Scientist: The target is an ANTAR domain-containing protein from Streptomyces: MGERDDDGREAALQEEIEQLKAALESRAVIDQAIGVVVAHGRLPSRQAREVLIEVSQHTNTKLREVATHLVQWPMCAWLPPEIRTALDAALQRRTSRDRTEEPPPASSS

The starting minibinder is: PTRPERAIMKFAKKEPKKMAKIIKKYGTNVDAMTIRDLVSMALDVVKIVDEDLDNVKNDEEFDAVFDGIAVIEGFLEELLRRLAAQ

This is the structural model for those sequences.
Amino acid sequence: MGERDDDGREAALQEEIEQLKAALESRAVIDQAIGVVVAHGRLPSRQAREVLIEVSQHTNTKLREVATHLVQWPMCAWLPPEIRTALDAALQRRTSRDRTEEPPPASSS
Amino acid sequence: PTRPERAIMKFAKKEPKKMAKIIKKYGTNVDAMTIRDLVSMALDVVKIVDEDLDNVKNDEEFDAVFDGIAVIEGFLEELLRRLAAQ
Repeated sequence: MGERDDDGREAALQEEIEQLKAALESRAVIDQAIGVVVAHGRLPSRQAREVLIEVSQHTNTKLREVATHLVQWPMCAWLPPEIRTALDAALQRRTSRDRTEEPPPASSS
Repeated sequence: PTRPERAIMKFAKKEPKKMAKIIKKYGTNVDAMTIRDLVSMALDVVKIVDEDLDNVKNDEEFDAVFDGIAVIEGFLEELLRRLAAQ
């Protein structure tokens, strides 16, 4: 008798592969959430990434959990109120300057 | 393309203490690793990434998490490549 049968080793390997795939899903969810913020806030991807981090910090919510809510938001039309409030504040800090700025002044000589 | 060895070294620069223990256990020569070693090392990196994800505070830490995910991706790609060859 070996320490484990082939079926036991194959099942353990398959379970471990699924754990690896699940870890990669975090990247996919975070990338998708960045896209939601890009679309909603009309921001470049780097700024949308900053917004995501800021929301996570302000709500003391794990980045992965914030991302999951954002990805689901377009489908279910709901976002936790504290996350929505933090999102709106982070977006306002980044977009209000552009909205209130006047056109560049003409050169004068 | 992704090279697991290059990804390992890149992540280790950003997580030197946590990765030093893993590198001591498995080495960095991916070609010499068994399928069991690939899976075990990748899962140890997953633990670091999960902890780091829970504590991301800035862009640098965000980039470090994605470097760790790149290690996991490289190992999974190599693992799947070997399993498909069986």

Colleague: Every structure and every effect on binding here is a prediction, with nothing measured in an assay.

Scientist: How does the binder mutation D59N affect the predicted thermodynamic favourability of binding?

Colleague: It goes up greatly, and this variant becomes the baseline. Asp59, on the binder's fourth helix, pairs with target Arg49 but sits near the negative Glu50. Asn59 hydrogen-bonds to both, and to the backbone of target Arg46. Relieving the repulsion while staying polar probably explains the gain.

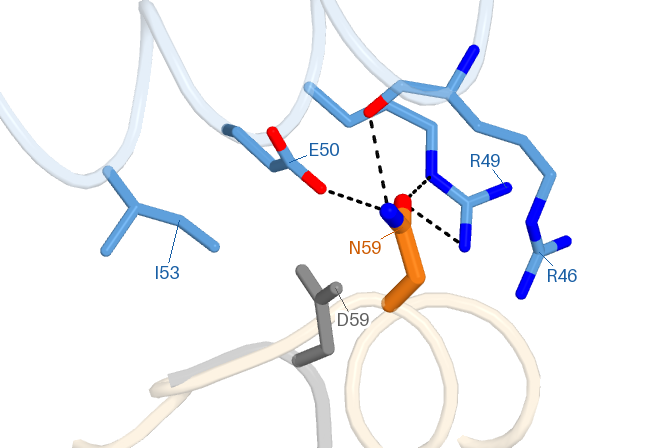
D59N beside target Arg46, Arg49, Glu50 and Ile53, with the old side chain gray, the new one orange and target residues blue. These views use one predicted model apiece and draw its polar contacts as dashes; a bond that most other predictions lack is treated as absent in the text.

Scientist: Would you expect A70D with L79I to loosen the binder's hold?

Colleague: No, the predicted hold tightens, and both join the baseline. On helix 4, Ala70 has no steady partner, whereas Asp70 forms a salt bridge with target Arg27. Binder Leu79 only grazes target Leu20, while Ile79 rests against target Ile17. Either mutation could be responsible.

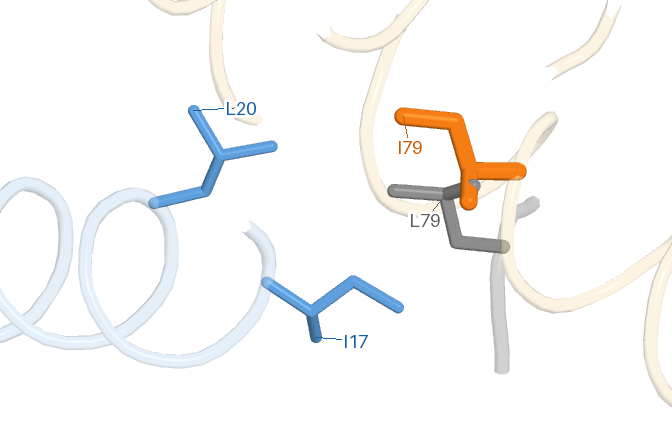
L79I with target Ile17 and Leu20.

Scientist: Is N59L worth synthesizing for tighter binding?

Colleague: No, it is predicted to bind worse, so the binder keeps Asn59. Leucine touches target Arg46, Arg49, Glu50 and Ile53, but the hydrogen bonds disappear, as does binder Asp63's salt bridge to Arg46. This charged patch seems to need a polar partner.

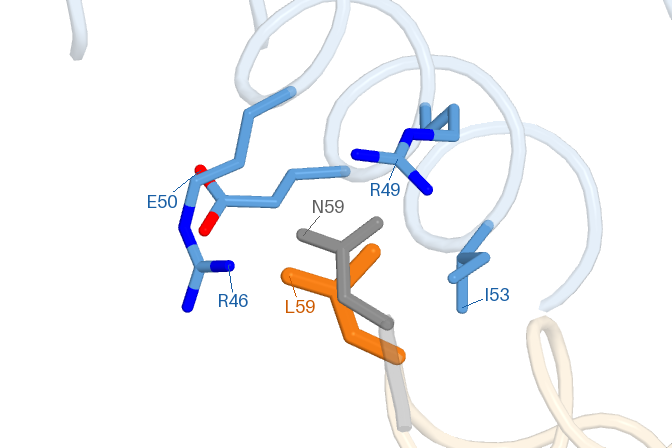
N59L among target Arg46, Arg49, Glu50 and Ile53.

Scientist: In which direction do F11H and I69Y push binding?

Colleague: Upward, by prediction, and both carry forward. Binder position 11, on helix 1, has no steady target contact either way. On helix 4, Tyr69 lies against target Arg27 as Ile69 does, and binder Glu73 regains a salt bridge to that arginine. An aromatic ring may suit arginine's flat, charged end, though this step does not separate the mutations.

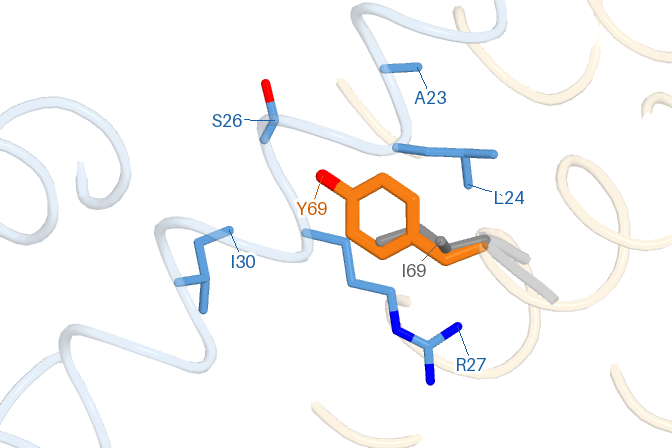
I69Y with target Arg27 and its neighbours.

Scientist: Is binding gained or reduced with V39S and Y69I?

Colleague: Predicted binding is reduced, so neither stays. Val39, on binder helix 3, touches target Leu13 and Glu16; serine hydrogen-bonds to Glu16 but leaves the leucine. Binder Ile69 still meets target Arg27, but the bridge from binder Glu73 breaks. Losing either the nonpolar contact or the ring could matter.

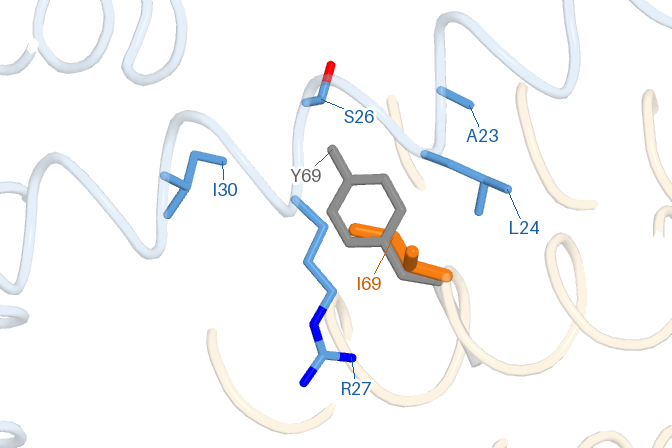
Y69I near target Ala23, Leu24, Ser26, Arg27 and Ile30.

Scientist: Is the Y69E variant a stronger binder?

Colleague: No, it is modelled as weaker, and the baseline stands. Glutamate touches target Arg27 without forming a salt bridge, and binder Asp70 loses its own. Binder Phe66 also leaves target Ile30 and Asp31. Adjacent acids may disturb each other's placement.

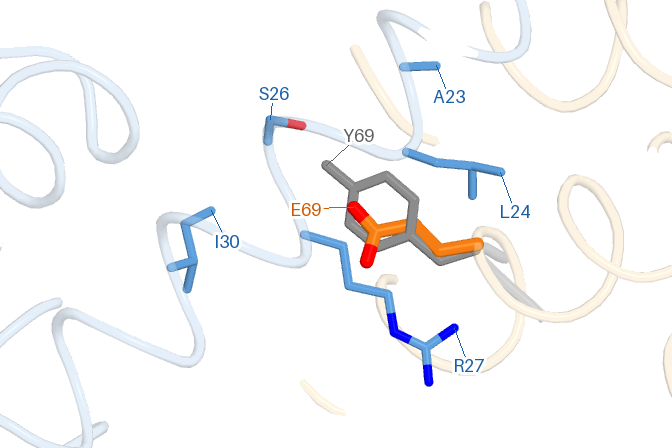
Y69E with target Arg27 and surrounding residues.

Scientist: What do A42L and V46Q do to the favourability of binding?

Colleague: It is about unaffected in the predictions, so neither is adopted. On helix 3, Leu42 meets target Leu20 just as alanine does. Binder Gln46 keeps valine's contact with target Ala23 and adds a hydrogen bond to target Gln19. Meanwhile binder Arg36 loses target Glu16 and approaches the like-charged Arg9, so gains and losses may cancel.

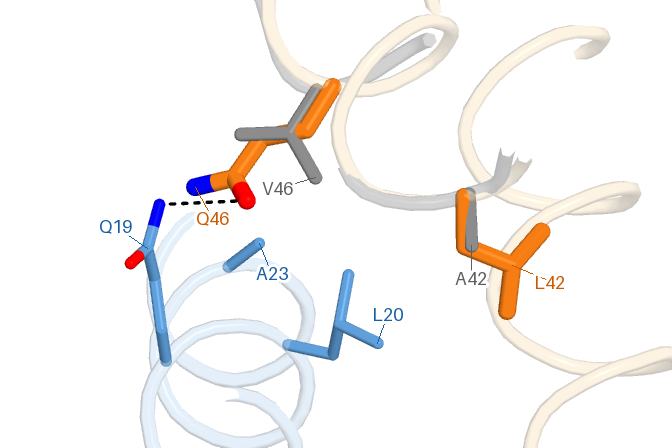
V46Q and A42L with target Gln19, Leu20 and Ala23.

Scientist: Would N59D with Y69L loosen the hold?

Colleague: Yes, the computed hold loosens, and both are dropped. Binder Asp59 forms salt bridges with target Arg46 and Arg49, but again sits near target Glu50. Binder Leu69 touches target Arg27 without offering a ring. Repulsion, the missing ring or both could account for it.

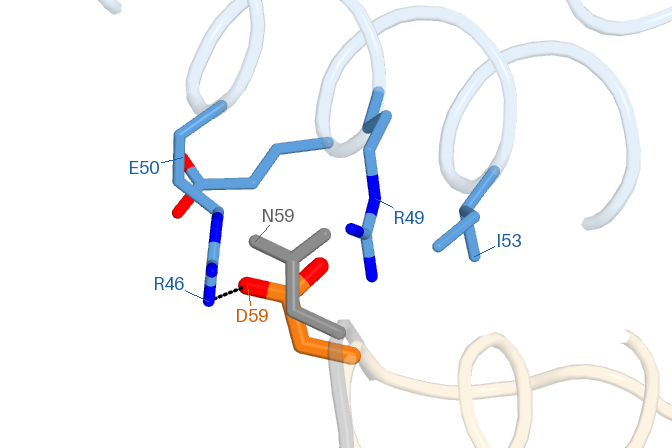
N59D beside target Arg46, Arg49, Glu50 and Ile53.

Scientist: If I want tighter binding, is Y69W with I72F worth making?

Colleague: No, it is expected to bind far worse, so the baseline holds. Binder Trp69 spreads beyond target Arg27 to Ser26 and Ile30. On helix 4, Ile72 sits against target Leu20 and Leu24, whereas phenylalanine trades Leu20 for Ala23. The ring may fit that leucine pair poorly, but this step alone cannot assign blame.

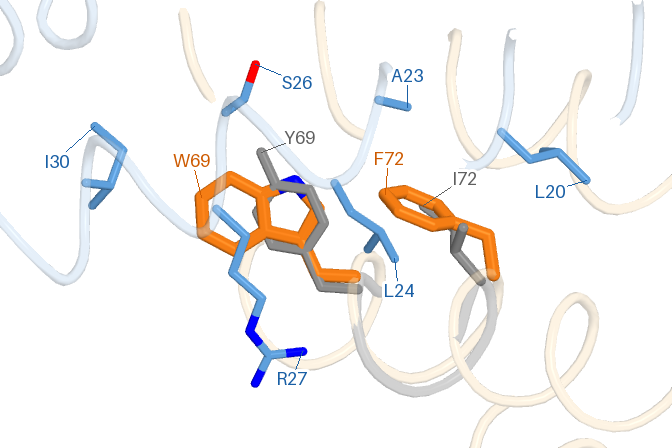
Y69W and I72F with target Leu20, Ala23, Leu24, Ser26, Arg27 and Ile30.

Scientist: Which way does R36Y push binding?

Colleague: Nowhere much; predicted binding stays put, and so does the baseline. Arg36, on binder helix 3, forms a salt bridge with target Glu16, while tyrosine leans on target Arg9 and Leu13. The new packing may compensate for the lost charge pair.

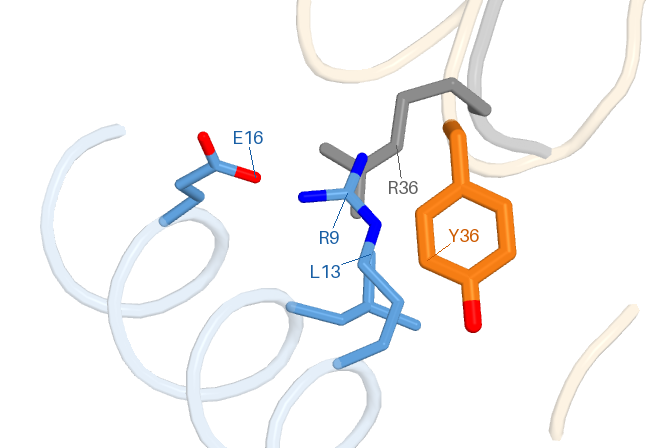
R36Y with target Arg9, Leu13 and Glu16.

Scientist: Do R36V and I79R gain binding or reduce it?

Colleague: They reduce it, as computed, and are set aside. Binder Val36 loses the bridge to target Glu16 with nothing steady in exchange. Binder Arg79 still reaches target Ile17, but puts a charge beside a nonpolar side chain. Either could plausibly hurt.

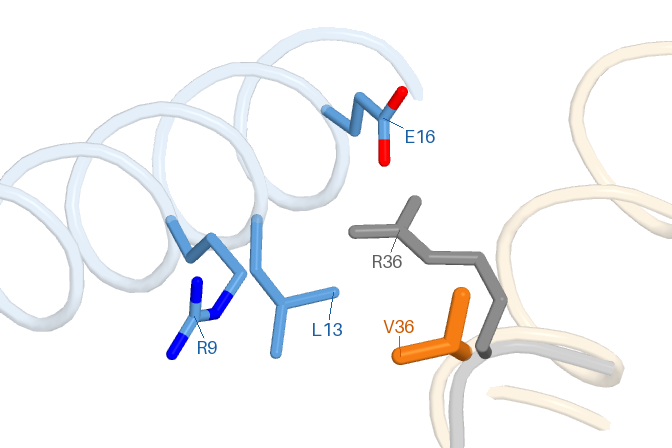
R36V near target Arg9, Leu13 and Glu16.

Scientist: Does N59D with Y69W make a stronger binder?

Colleague: No, it is predicted to bind about as well, leaving the baseline unchanged. Binder Trp69 covers target Ser26, Arg27 and Ile30. Binder Asp59 bridges to target Arg46 and Arg49, this time without the close approach to Glu50. That may be why aspartate is tolerated here.

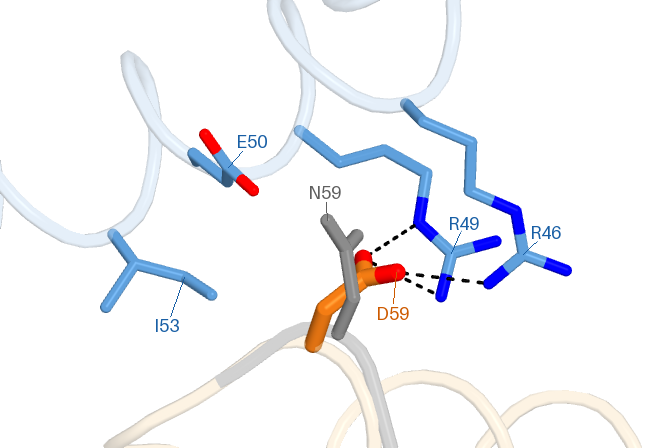
N59D among target Arg46, Arg49, Glu50 and Ile53.

Scientist: How does the favourability of binding respond to A42G and L80H?

Colleague: It is essentially unaffected as modelled, and neither is kept. Binder Gly42 retains only a trace of alanine's contact with target Leu20. On helix 4, Leu80 merely brushes target Ile17, and histidine finds no steady partner. Both positions appear to contribute little.

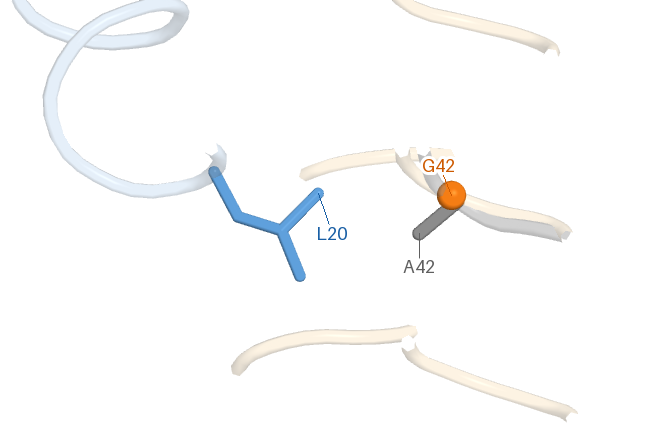
A42G beside target Leu20.

Scientist: Would you expect D70E with I72K to weaken the hold?

Colleague: Yes, the predicted hold loosens greatly, so both are rejected. Binder Glu70 keeps aspartate's charge but loses the bridge to target Arg27, suggesting that length matters. Binder Lys72 hydrogen-bonds to the backbone of target Ala23 and still touches Leu24, but abandons Leu20. Its charge probably suits that nonpolar patch poorly.

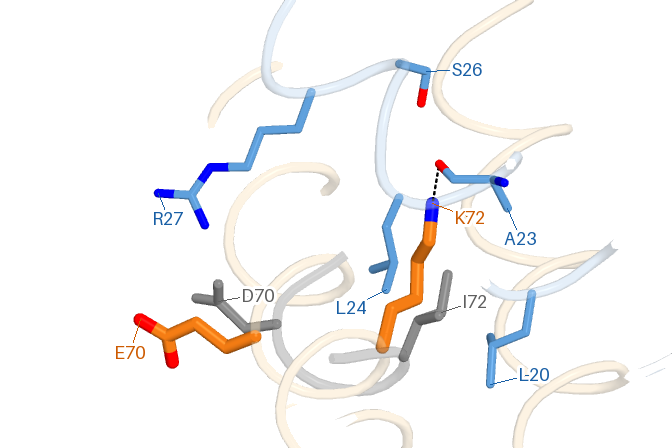
I72K and D70E with target Leu20, Ala23, Leu24, Ser26 and Arg27.

Scientist: Is I72A with I79V worth synthesizing for a tighter grip?

Colleague: No, predicted binding is far worse, and both isoleucines stay. Binder Ala72 hardly reaches target Leu20 and Leu24, while binder Val79 maintains contact with target Ile17. Lost packing at position 72 looks the likelier cause, though both side chains shrink together.

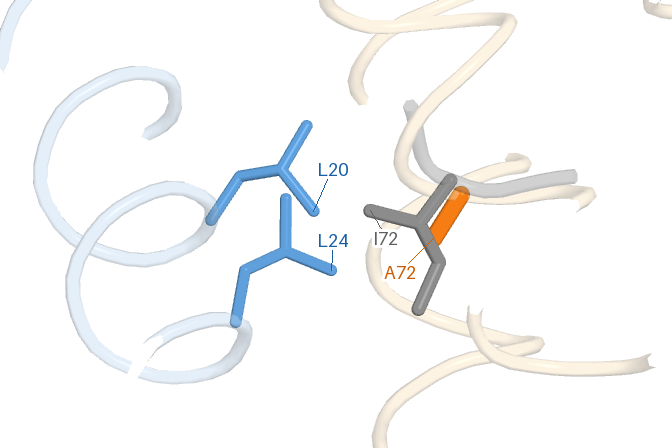
I72A with target Leu20 and Leu24.

Scientist: In which direction does Y69W alone move binding?

Colleague: Predicted binding stays about level, so the binder keeps Tyr69. Tryptophan retains target Arg27, adds Ser26 and Ile30, and hydrogen-bonds to the backbone of Ala23. Perhaps offsetting that, binder Phe62 loses target Ile34 and binder Phe66 loses target Ile30. This tolerance points to I72F, alone or in combination, as the trouble in their earlier pairing.

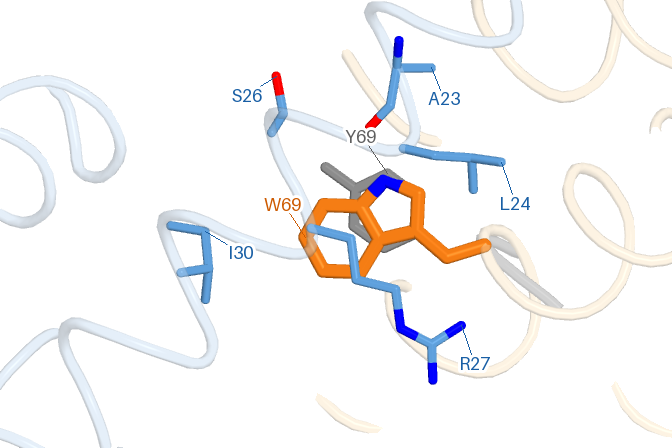
Y69W beside target Ala23, Leu24, Ser26, Arg27 and Ile30.

Scientist: Is binding gained or reduced with F62D and F66W?

Colleague: Reduced, in the predictions, and neither carries forward. Phe62, on binder helix 4, nestles among target Ile30, Ile34, Arg49, Ile53 and Leu63. Aspartate bridges to Arg49 but keeps only Ile53 of the nonpolar group, and binder Asn59 loses hydrogen bonds. Binder Trp66 keeps target Ile30 and Asp31 and adds Arg27 and Arg49. Vacating the nonpolar cluster is a plausible cause, though not an isolated one.

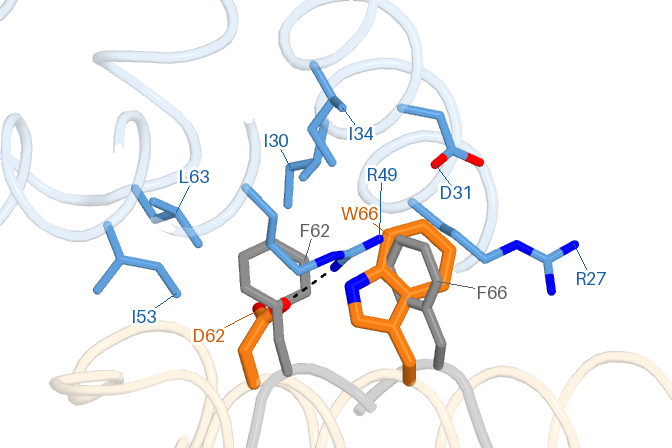
F62D and F66W with target Arg27, Ile30, Asp31, Ile34, Arg49, Ile53 and Leu63.

Scientist: Is the variant with N59S and F66E a stronger binder?

Colleague: No, it is expected to bind about as well, so the baseline remains. Binder Ser59 keeps hydrogen bonds to target Arg49 but loses Arg46 and Glu50. Binder Glu66 exchanges packing against target Ile30 and Asp31 for a salt bridge with Arg27, while lying near the like-charged Asp31. The contacts do not fully explain why these losses cost so little.

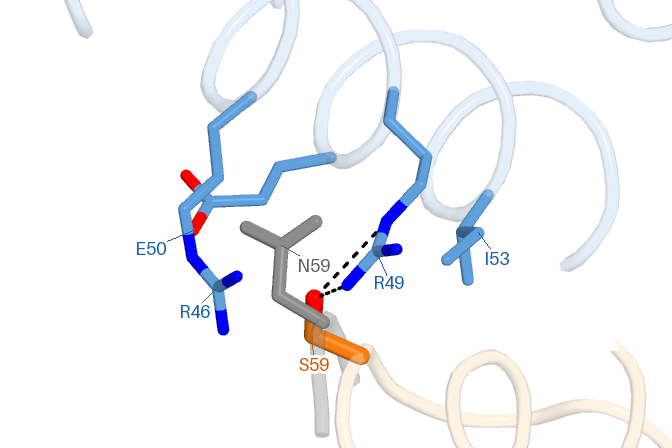
N59S with target Arg46, Arg49, Glu50 and Ile53.

Scientist: Which design comes out best overall?

Colleague: The one carrying F11H, D59N, I69Y, A70D and L79I, which is predicted to bind far better than the start. Its sequence is: PTRPERAIMKHAKKEPKKMAKIIKKYGTNVDAMTIRDLVSMALDVVKIVDEDLDNVKNNEEFDAVFDGYDVIEGFLEEILRRLAAQ

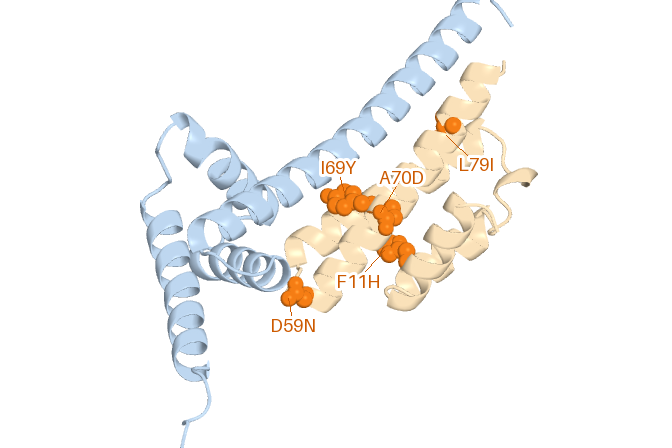
The final complex, with the target pale blue, the binder pale orange and the side chains that differ from the start as orange spheres.

Scientist: What does this target want from a binder?

Colleague: The predictions favor a neutral hydrogen-bonding side chain at binder position 59, facing target Arg46, Arg49 and Glu50. Asparagine has the clearest support, and serine is tolerated in one pairing. Around target Arg27, they favor an aromatic residue at binder position 69 and aspartate at 70.

They also favor nonpolar packing: binder Phe62 in the cluster around target Ile30 and Ile53, binder Ile72 against target Leu20 and Leu24, and binder Ile79 against target Ile17. On helix 3, they favor keeping Val39 and giving position 36 enough reach to meet the target, as arginine or tyrosine does. The evidence for 39, 62, 70, 72 and 79 comes from paired mutations, so it is less certain.

They argue against leucine at binder position 59, an acid there that crowds target Glu50, and glutamate at 69. Variants with a charge at 62 or 79 also fare worse, and the largest predicted losses all involve replacing Ile72 with something smaller, bulkier or charged.